User: Which surface of the preprotein translocase subunit SecB from Acidaminococcus does this nanobody cover?

Target: MDFQEKQLSSLQMQHLHVKDIKFSATGKEPVRPTKMNVAFHVDKNVQSDSKMAVELSCDIDIPEIAQMQVKLAADFETDGNVPVESMLKNAIAIMFPFLRSQVTLVTSQPNFRPIILPIININNLVK

Starting nanobody: QVQLVESGGGLVQTGGSLRLSCAASGRTSSTIRFGWFRQAPGKEREFVSSIRALFGDTFYANSVKGRFTISRDNAKNTVYLQMNSLKAEDTAVYYCAAGEGLIAFRSDPSGYDYWGQGTQVTVSS

Backbone model:
Amino acid sequence: MDFQEKQLSSLQMQHLHVKDIKFSATGKEPVRPTKMNVAFHVDKNVQSDSKMAVELSCDIDIPEIAQMQVKLAADFETDGNVPVESMLKNAIAIMFPFLRSQVTLVTSQPNFRPIILPIININNLVK
Amino acid sequence: QVQLVESGGGLVQTGGSLRLSCAASGRTSSTIRFGWFRQAPGKEREFVSSIRALFGDTFYANSVKGRFTISRDNAKNTVYLQMNSLKAEDTAVYYCAAGEGLIAFRSDPSGYDYWGQGTQVTVSS
Repeated sequence: MDFQEKQLSSLQMQHLHVKDIKFSATGKEPVRPTKMNVAFHVDKNVQSDSKMAVELSCDIDIPEIAQMQVKLAADFETDGNVPVESMLKNAIAIMFPFLRSQVTLVTSQPNFRPIILPIININNLVK
Repeated sequence: QVQLVESGGGLVQTGGSLRLSCAASGRTSSTIRFGWFRQAPGKEREFVSSIRALFGDTFYANSVKGRFTISRDNAKNTVYLQMNSLKAEDTAVYYCAAGEGLIAFRSDPSGYDYWGQGTQVTVSS
């Protein structure tokens, strides 16, 4: 029997980079327990059926203590068998570990507890 | 839940200006973005502009870039759309929208959970 490996659509990421990092702190010492508000944003620019640009960012607000934002950007391409826009959830899943790493890096500051972003179900993030 | 009320629409001549306001009330602490959308008769609702709640990052549709400015007054919990150099094709009902939680898109209506009732903008020659 000839086992022909099925051609699976694959999503290729290119040019992953940090687009922007913002960090602002008041210098006040945290009061325990410390409240933290986290929000994620995903933006896309579909350039063709096989190419899109994706921006994944995280805004973090710790009232009276600090505010921060990390933006990542990357280009995504398929082989054209599957519309690239339909692969958005996969693109976010590929980018998210890098966003988590950058948030931890930015929050690893003197007199500040590093933040490790929680595990997120990407299917719930994107409709 | 969030209530949004738009105001400032009206009739204006080509080349003129209008400033739209969107007063937000209710539980706005979870709001992560505000947006303006518009819908002309017989057309789909289209993205105009958005602003992020925390750092105020702005984004504009190409058709309005350079002519429209979105801004927010946090103290008044109000979002504005300054519309300059108005054209006939800007005639539409303009909707304010707010998104909360972990939502993917600023330029897609599905990224917004609350909507105002709309305000009519008419640009005549």

Advisor: Its CDR loops cover the target strand from N37 to K44, neighbouring strands around D59 and Q69, and residues including L88, I120 and V126. Numbering runs sequentially along each chain, without an antibody scheme. All structures and outcomes here are computed, with nothing measured in a lab.

User: Each step mutates the best design so far. What does the first, F55H, do?

Advisor: F55 in CDR2 rests against target K22, Q67, M68 and Q69. Predicted affinity falls, and the mutation is dropped. No reliable pose emerges, but the smaller, more polar histidine probably covers this patch less well.

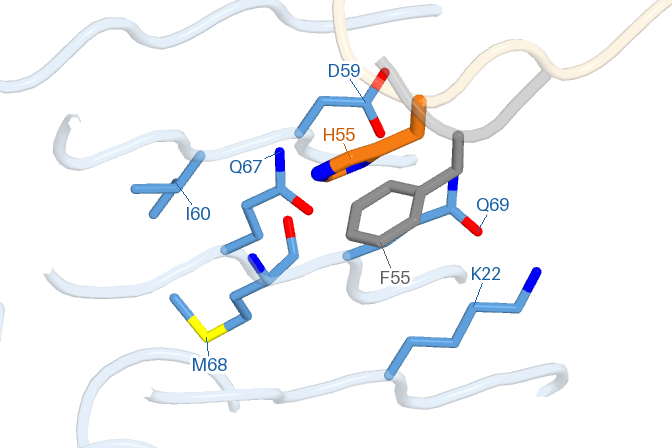
F55H near target K22, Q67, M68 and Q69, with the old side chain gray, the new one orange and target residues blue. Throughout, dashed lines are the polar contacts of just the one model drawn; a bond that most other predictions lack is treated as absent in the text.

User: What about I32E in CDR1?

Advisor: I32 touches target A39. With glutamate, predicted affinity falls steeply. The complex is too uncertain to inspect, though a charge would be poorly compensated against alanine's methyl group.

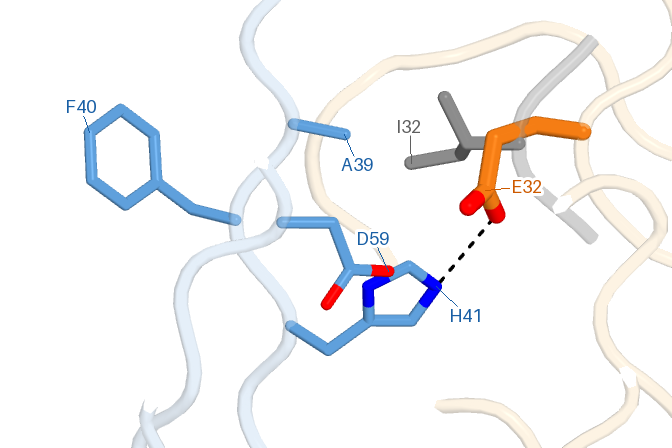
I32E beside target A39, F40, H41 and D59.

User: And R52L in CDR2?

Advisor: R52 lies against target H41, hydrogen-bonds to target S57 and forms a salt bridge with target D59. Predicted affinity falls. There is no dependable pose, but leucine can make neither polar interaction, which may explain the loss.

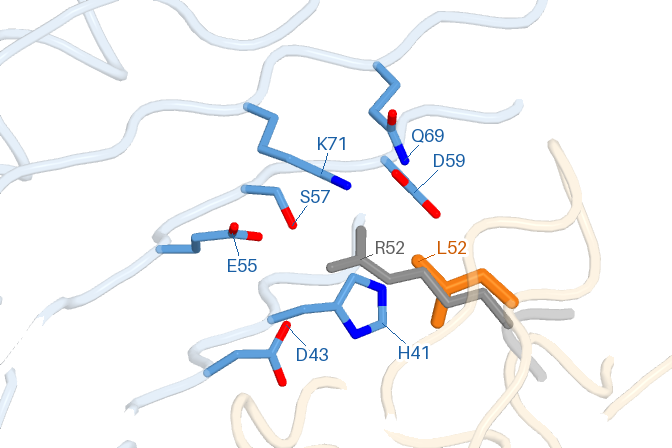
R52L with target H41, S57 and D59.

User: How does R52K compare?

Advisor: It replaces the same arginine, which meets target H41, S57 and D59. Predicted affinity rises sharply, making this the best design so far. K52 keeps the H41 contact and salt bridge, and also packs against D59. Binder F55 trades target K22 and M68 for D59, I60 and D61, while binder L54 leaves target Q67. A slimmer positive group may let CDR2 settle more favorably.

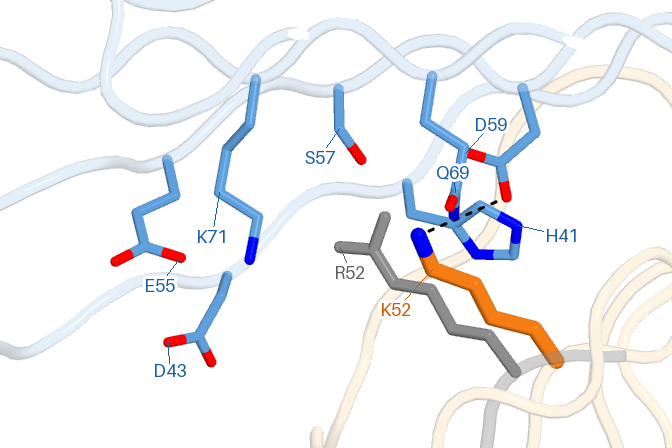
R52K with target H41, S57 and D59.

User: With K52 in place, what does G111S do?

Advisor: G111 in CDR3 has no consistent contact with the target. Predicted affinity falls a long way, so glycine stays. No trustworthy pose results, and contacts don't explain the loss.

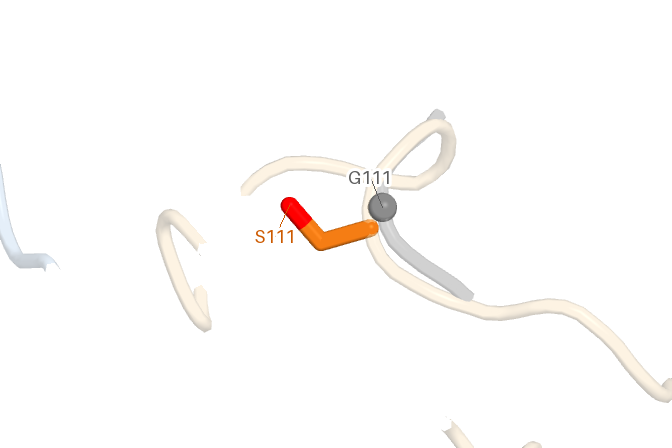
G111S laid onto the earlier design's pose, with no target residue close enough to draw.

User: What happens with F105H?

Advisor: F105 in CDR3 sits against a hydrophobic target patch of V42, L88, I92 and V126. The mutation makes predicted affinity fall. Histidine retains only the V42 contact, suggesting that a polar ring suits these greasy neighbours poorly.

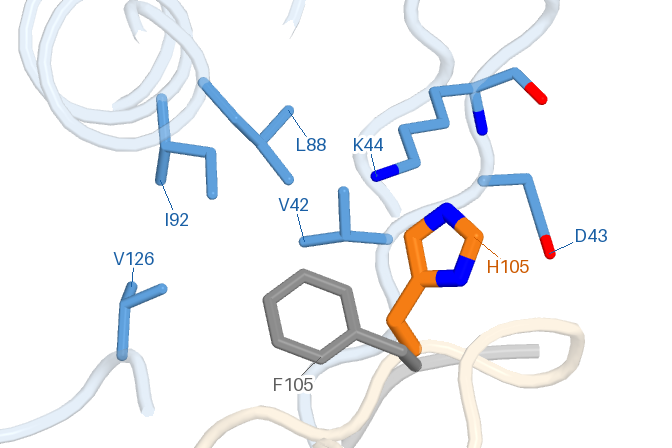
F105H among target V42, L88, I92 and V126.

User: And K52Y?

Advisor: K52 touches target H41 and pairs with target D59. A large fall in predicted affinity follows, with no credible pose. Like leucine, tyrosine lacks the positive charge that D59 appears to favor.

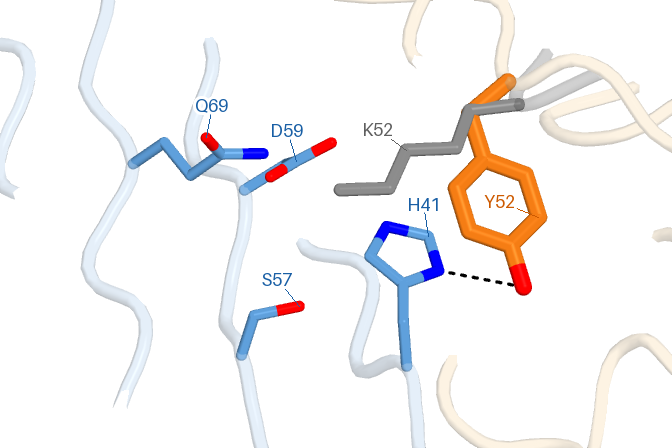
K52Y near target H41, S57 and D59.

User: What does S110Y change?

Advisor: S110 in CDR3 only grazes target K127. Predicted affinity falls. Tyrosine still just brushes K127, and binder L54 loses target D61. The added bulk seems to buy no packing, though the cause of the loss is unclear.

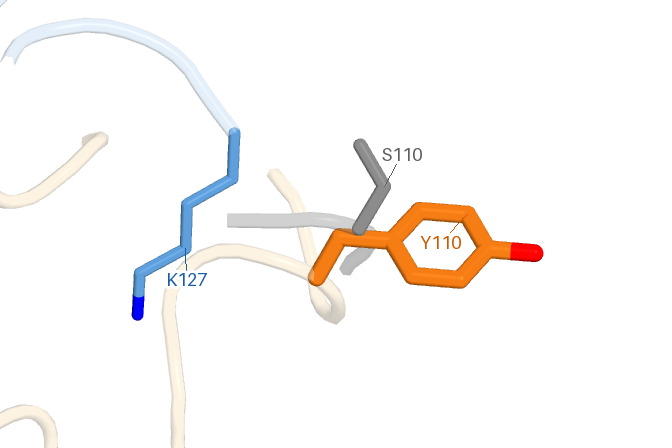
S110Y beside target K127.

User: How does A104K fare?

Advisor: The backbone of A104 hydrogen-bonds to the backbone of target F40 and V42, much as neighbouring strands pair in a sheet. Here predicted affinity falls heavily. The pose is unresolved, but a long, charged side chain might disturb that pairing.

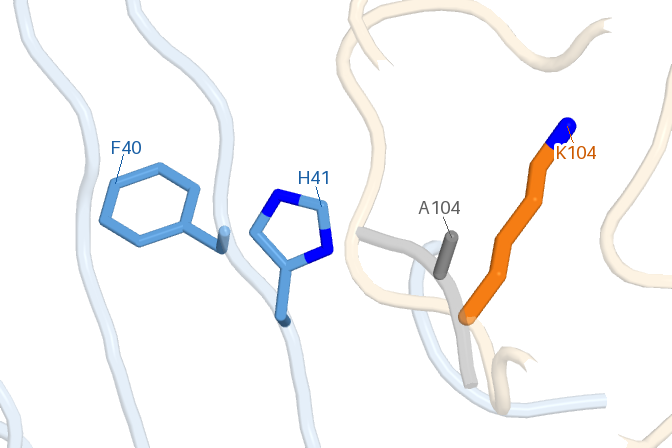
A104K next to target F40 and H41.

User: And R106K?

Advisor: R106 in CDR3 makes a backbone hydrogen bond with target V42, packs against target D43 and forms salt bridges with both D43 and target E55. Predicted affinity falls. Lysine keeps everything except the E55 bridge, so arginine's broad, forked tip is probably better at spanning two acids.

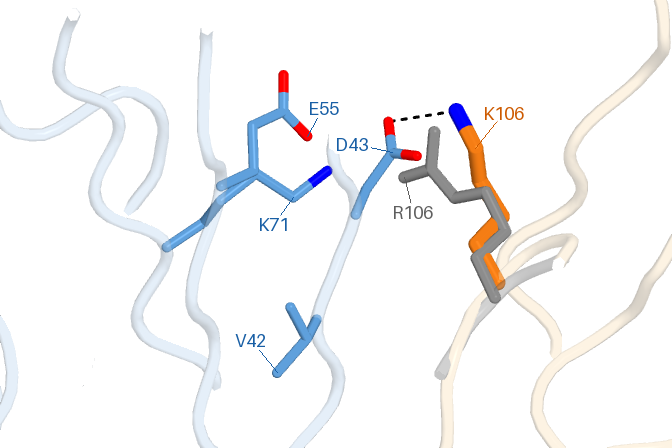
R106K with target V42, D43 and E55.

User: What about I103E?

Advisor: I103 in CDR3 nestles against target F40, V42 and L125. The fall in predicted affinity is large. No convincing pose remains, and the likely cause is the cost of burying a carboxylate among hydrophobic side chains.

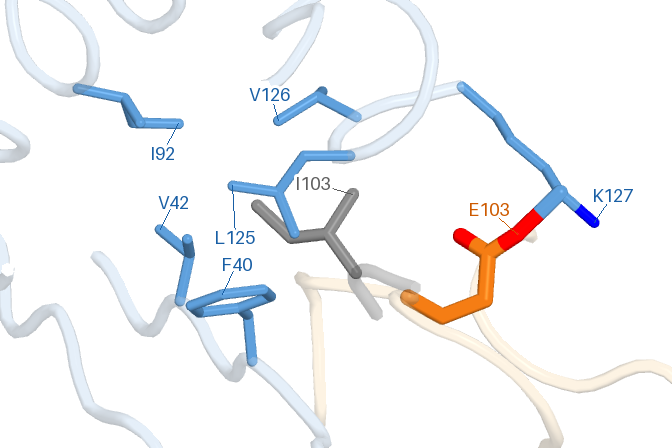
I103E among target F40, V42 and L125.

User: What does F105V do?

Advisor: F105 still contacts target V42, L88, I92 and V126. Predicted affinity rises, and this becomes the best design so far. Valine keeps V42 and L88, releases the other two and touches target K44. Binder K52 gains a hydrogen bond to target S57, binder D57 pairs with target K71, and binder F59 meets target D43, while binder F55 leaves target I60 and D61. Considering the histidine result, nonpolar character seems to matter more here than a ring.

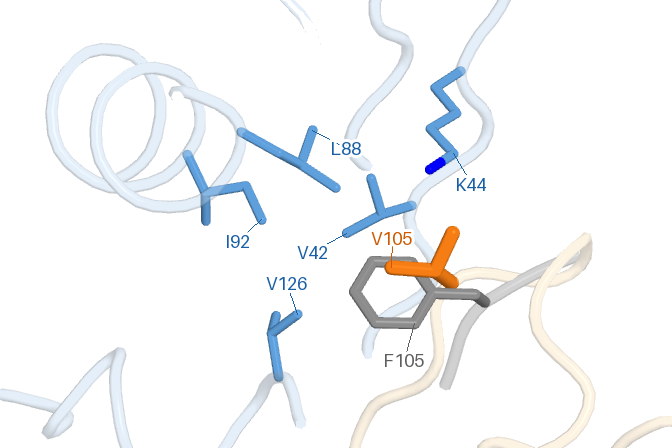
F105V with target V42, K44 and L88.

User: What about I32D and A104L together?

Advisor: I32 touches target A39, and A104 pairs with the backbone of target F40 and V42. Predicted affinity falls markedly, so neither mutation is kept. D32 still meets A39, but L104 bonds only to V42, and binder R33 loses its hydrogen bond to target H41. The I32E result casts suspicion on the acid, but this step cannot separate the two mutations.

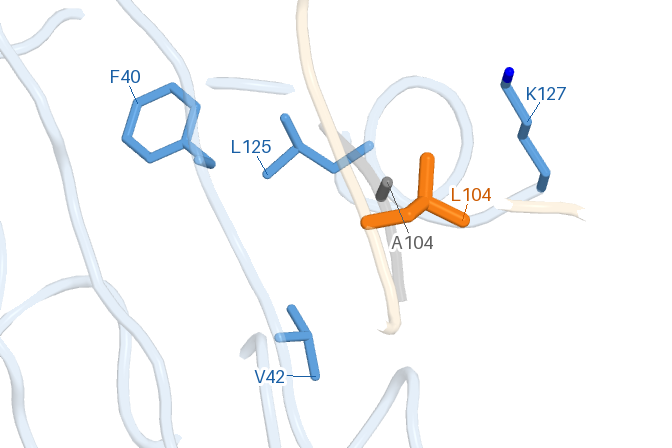
A104L, one of the two mutations, near target F40, V42 and L125.

User: And R33A in CDR1?

Advisor: R33 packs against target H41 and hydrogen-bonds to it. Predicted affinity rises, so A33 joins the best design so far. Alanine hardly reaches H41, but the backbone of binder I32 now bonds to it, and binder F55 regains target I60. The contacts from binder D57 to target K71 and from binder V105 to target K44 disappear. Removing the long side chain may let CDR1 sit closer.

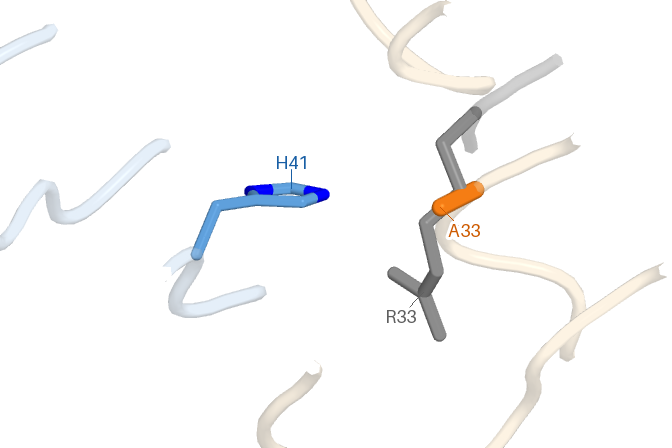
R33A beside target H41.

User: What happens when A104L is combined with G111S?

Advisor: A104 makes its backbone bonds to target F40 and V42, while G111 has no regular target partner. Predicted affinity rises, and both mutations are carried forward. L104 preserves both bonds, and S111 skims target K127. Binder E100 gains a hydrogen bond involving backbone with K127, and binder L54 meets target D59, although the I32 and K52 hydrogen bonds to target H41 and S57 are lost.

CDR3 may be settling differently, but neither mutation can take the credit alone. Each appeared earlier in a design with much lower predicted affinity, so their effects seem to depend on the surrounding sequence.

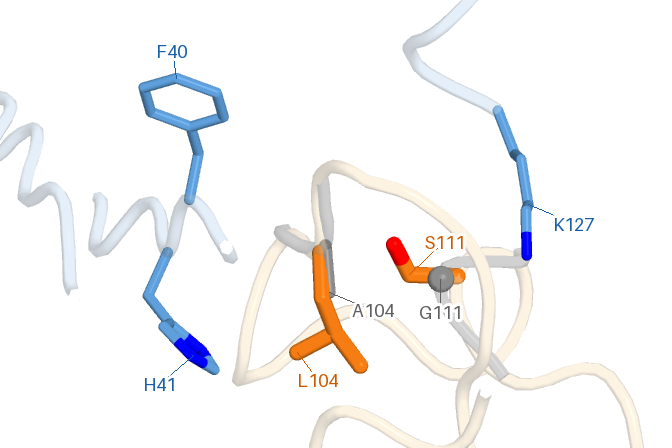
A104L and G111S with target F40, H41 and K127.

User: And L104I?

Advisor: L104 holds target F40 and V42 through its backbone. Predicted affinity is essentially unchanged, so leucine stays. Isoleucine keeps both bonds and adds contact with target H41. The I32 and K52 hydrogen bonds return, while binder L54 loses target N37 and binder R106 stops packing against target D43. These gains and losses may cancel.

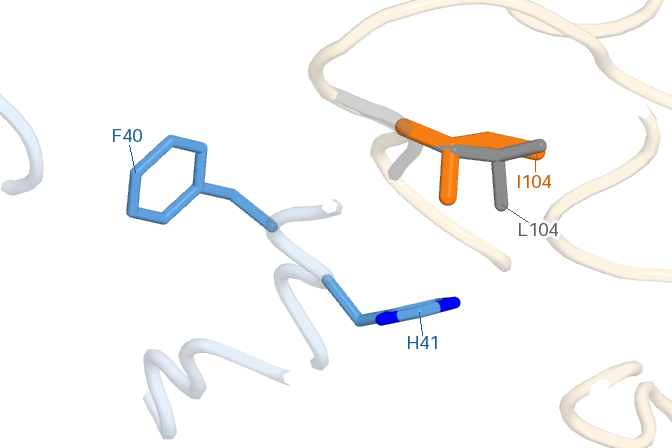
L104I next to target F40 and H41.

User: Which design is best overall, and what does this target want?

Advisor: The best carries R33A, R52K, A104L, F105V and G111S. Its predicted affinity is far above the start's, and its interface is modelled with confidence.

Final nanobody: QVQLVESGGGLVQTGGSLRLSCAASGRTSSTIAFGWFRQAPGKEREFVSSIKALFGDTFYANSVKGRFTISRDNAKNTVYLQMNSLKAEDTAVYYCAAGEGLILVRSDPSSYDYWGQGTQVTVSS

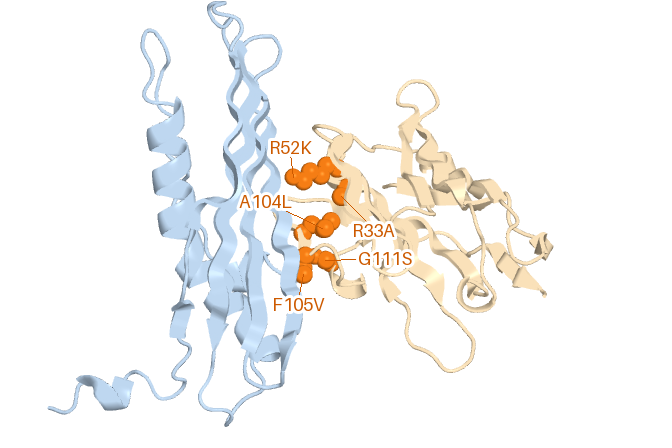
The final complex, with the target pale blue, the nanobody pale orange and side chains that differ from the start as orange spheres.

The predictions favor a CDR3 whose backbone pairs with target F40 and V42, through binder positions 102, 104 and 106. Nonpolar side chains accompany it: L102 against target V38 and F40, I103 against target F40, V42, L125 and V126, and V105 against target V42 and L88. Leucine and isoleucine do about equally well at binder position 104.

Around this core, they favor positive charges facing the target's acids, with lysine at binder position 52 for target D59 and arginine at 106 for target D43. They also favor binder F55 lying across the strands near target Q67 and Q69, binder I32 against target A39, and a small residue at binder position 33. Binder E100 and D113 engage target K127, though neither is mutated here.

The choices to avoid in the binder, by these predictions, are acids at 32 or 103, histidine at 55 or 105, uncharged replacements at 52, lysine at 104 or 106, and tyrosine at 110. Serine at 111 is favored only in the final combination, alongside L104.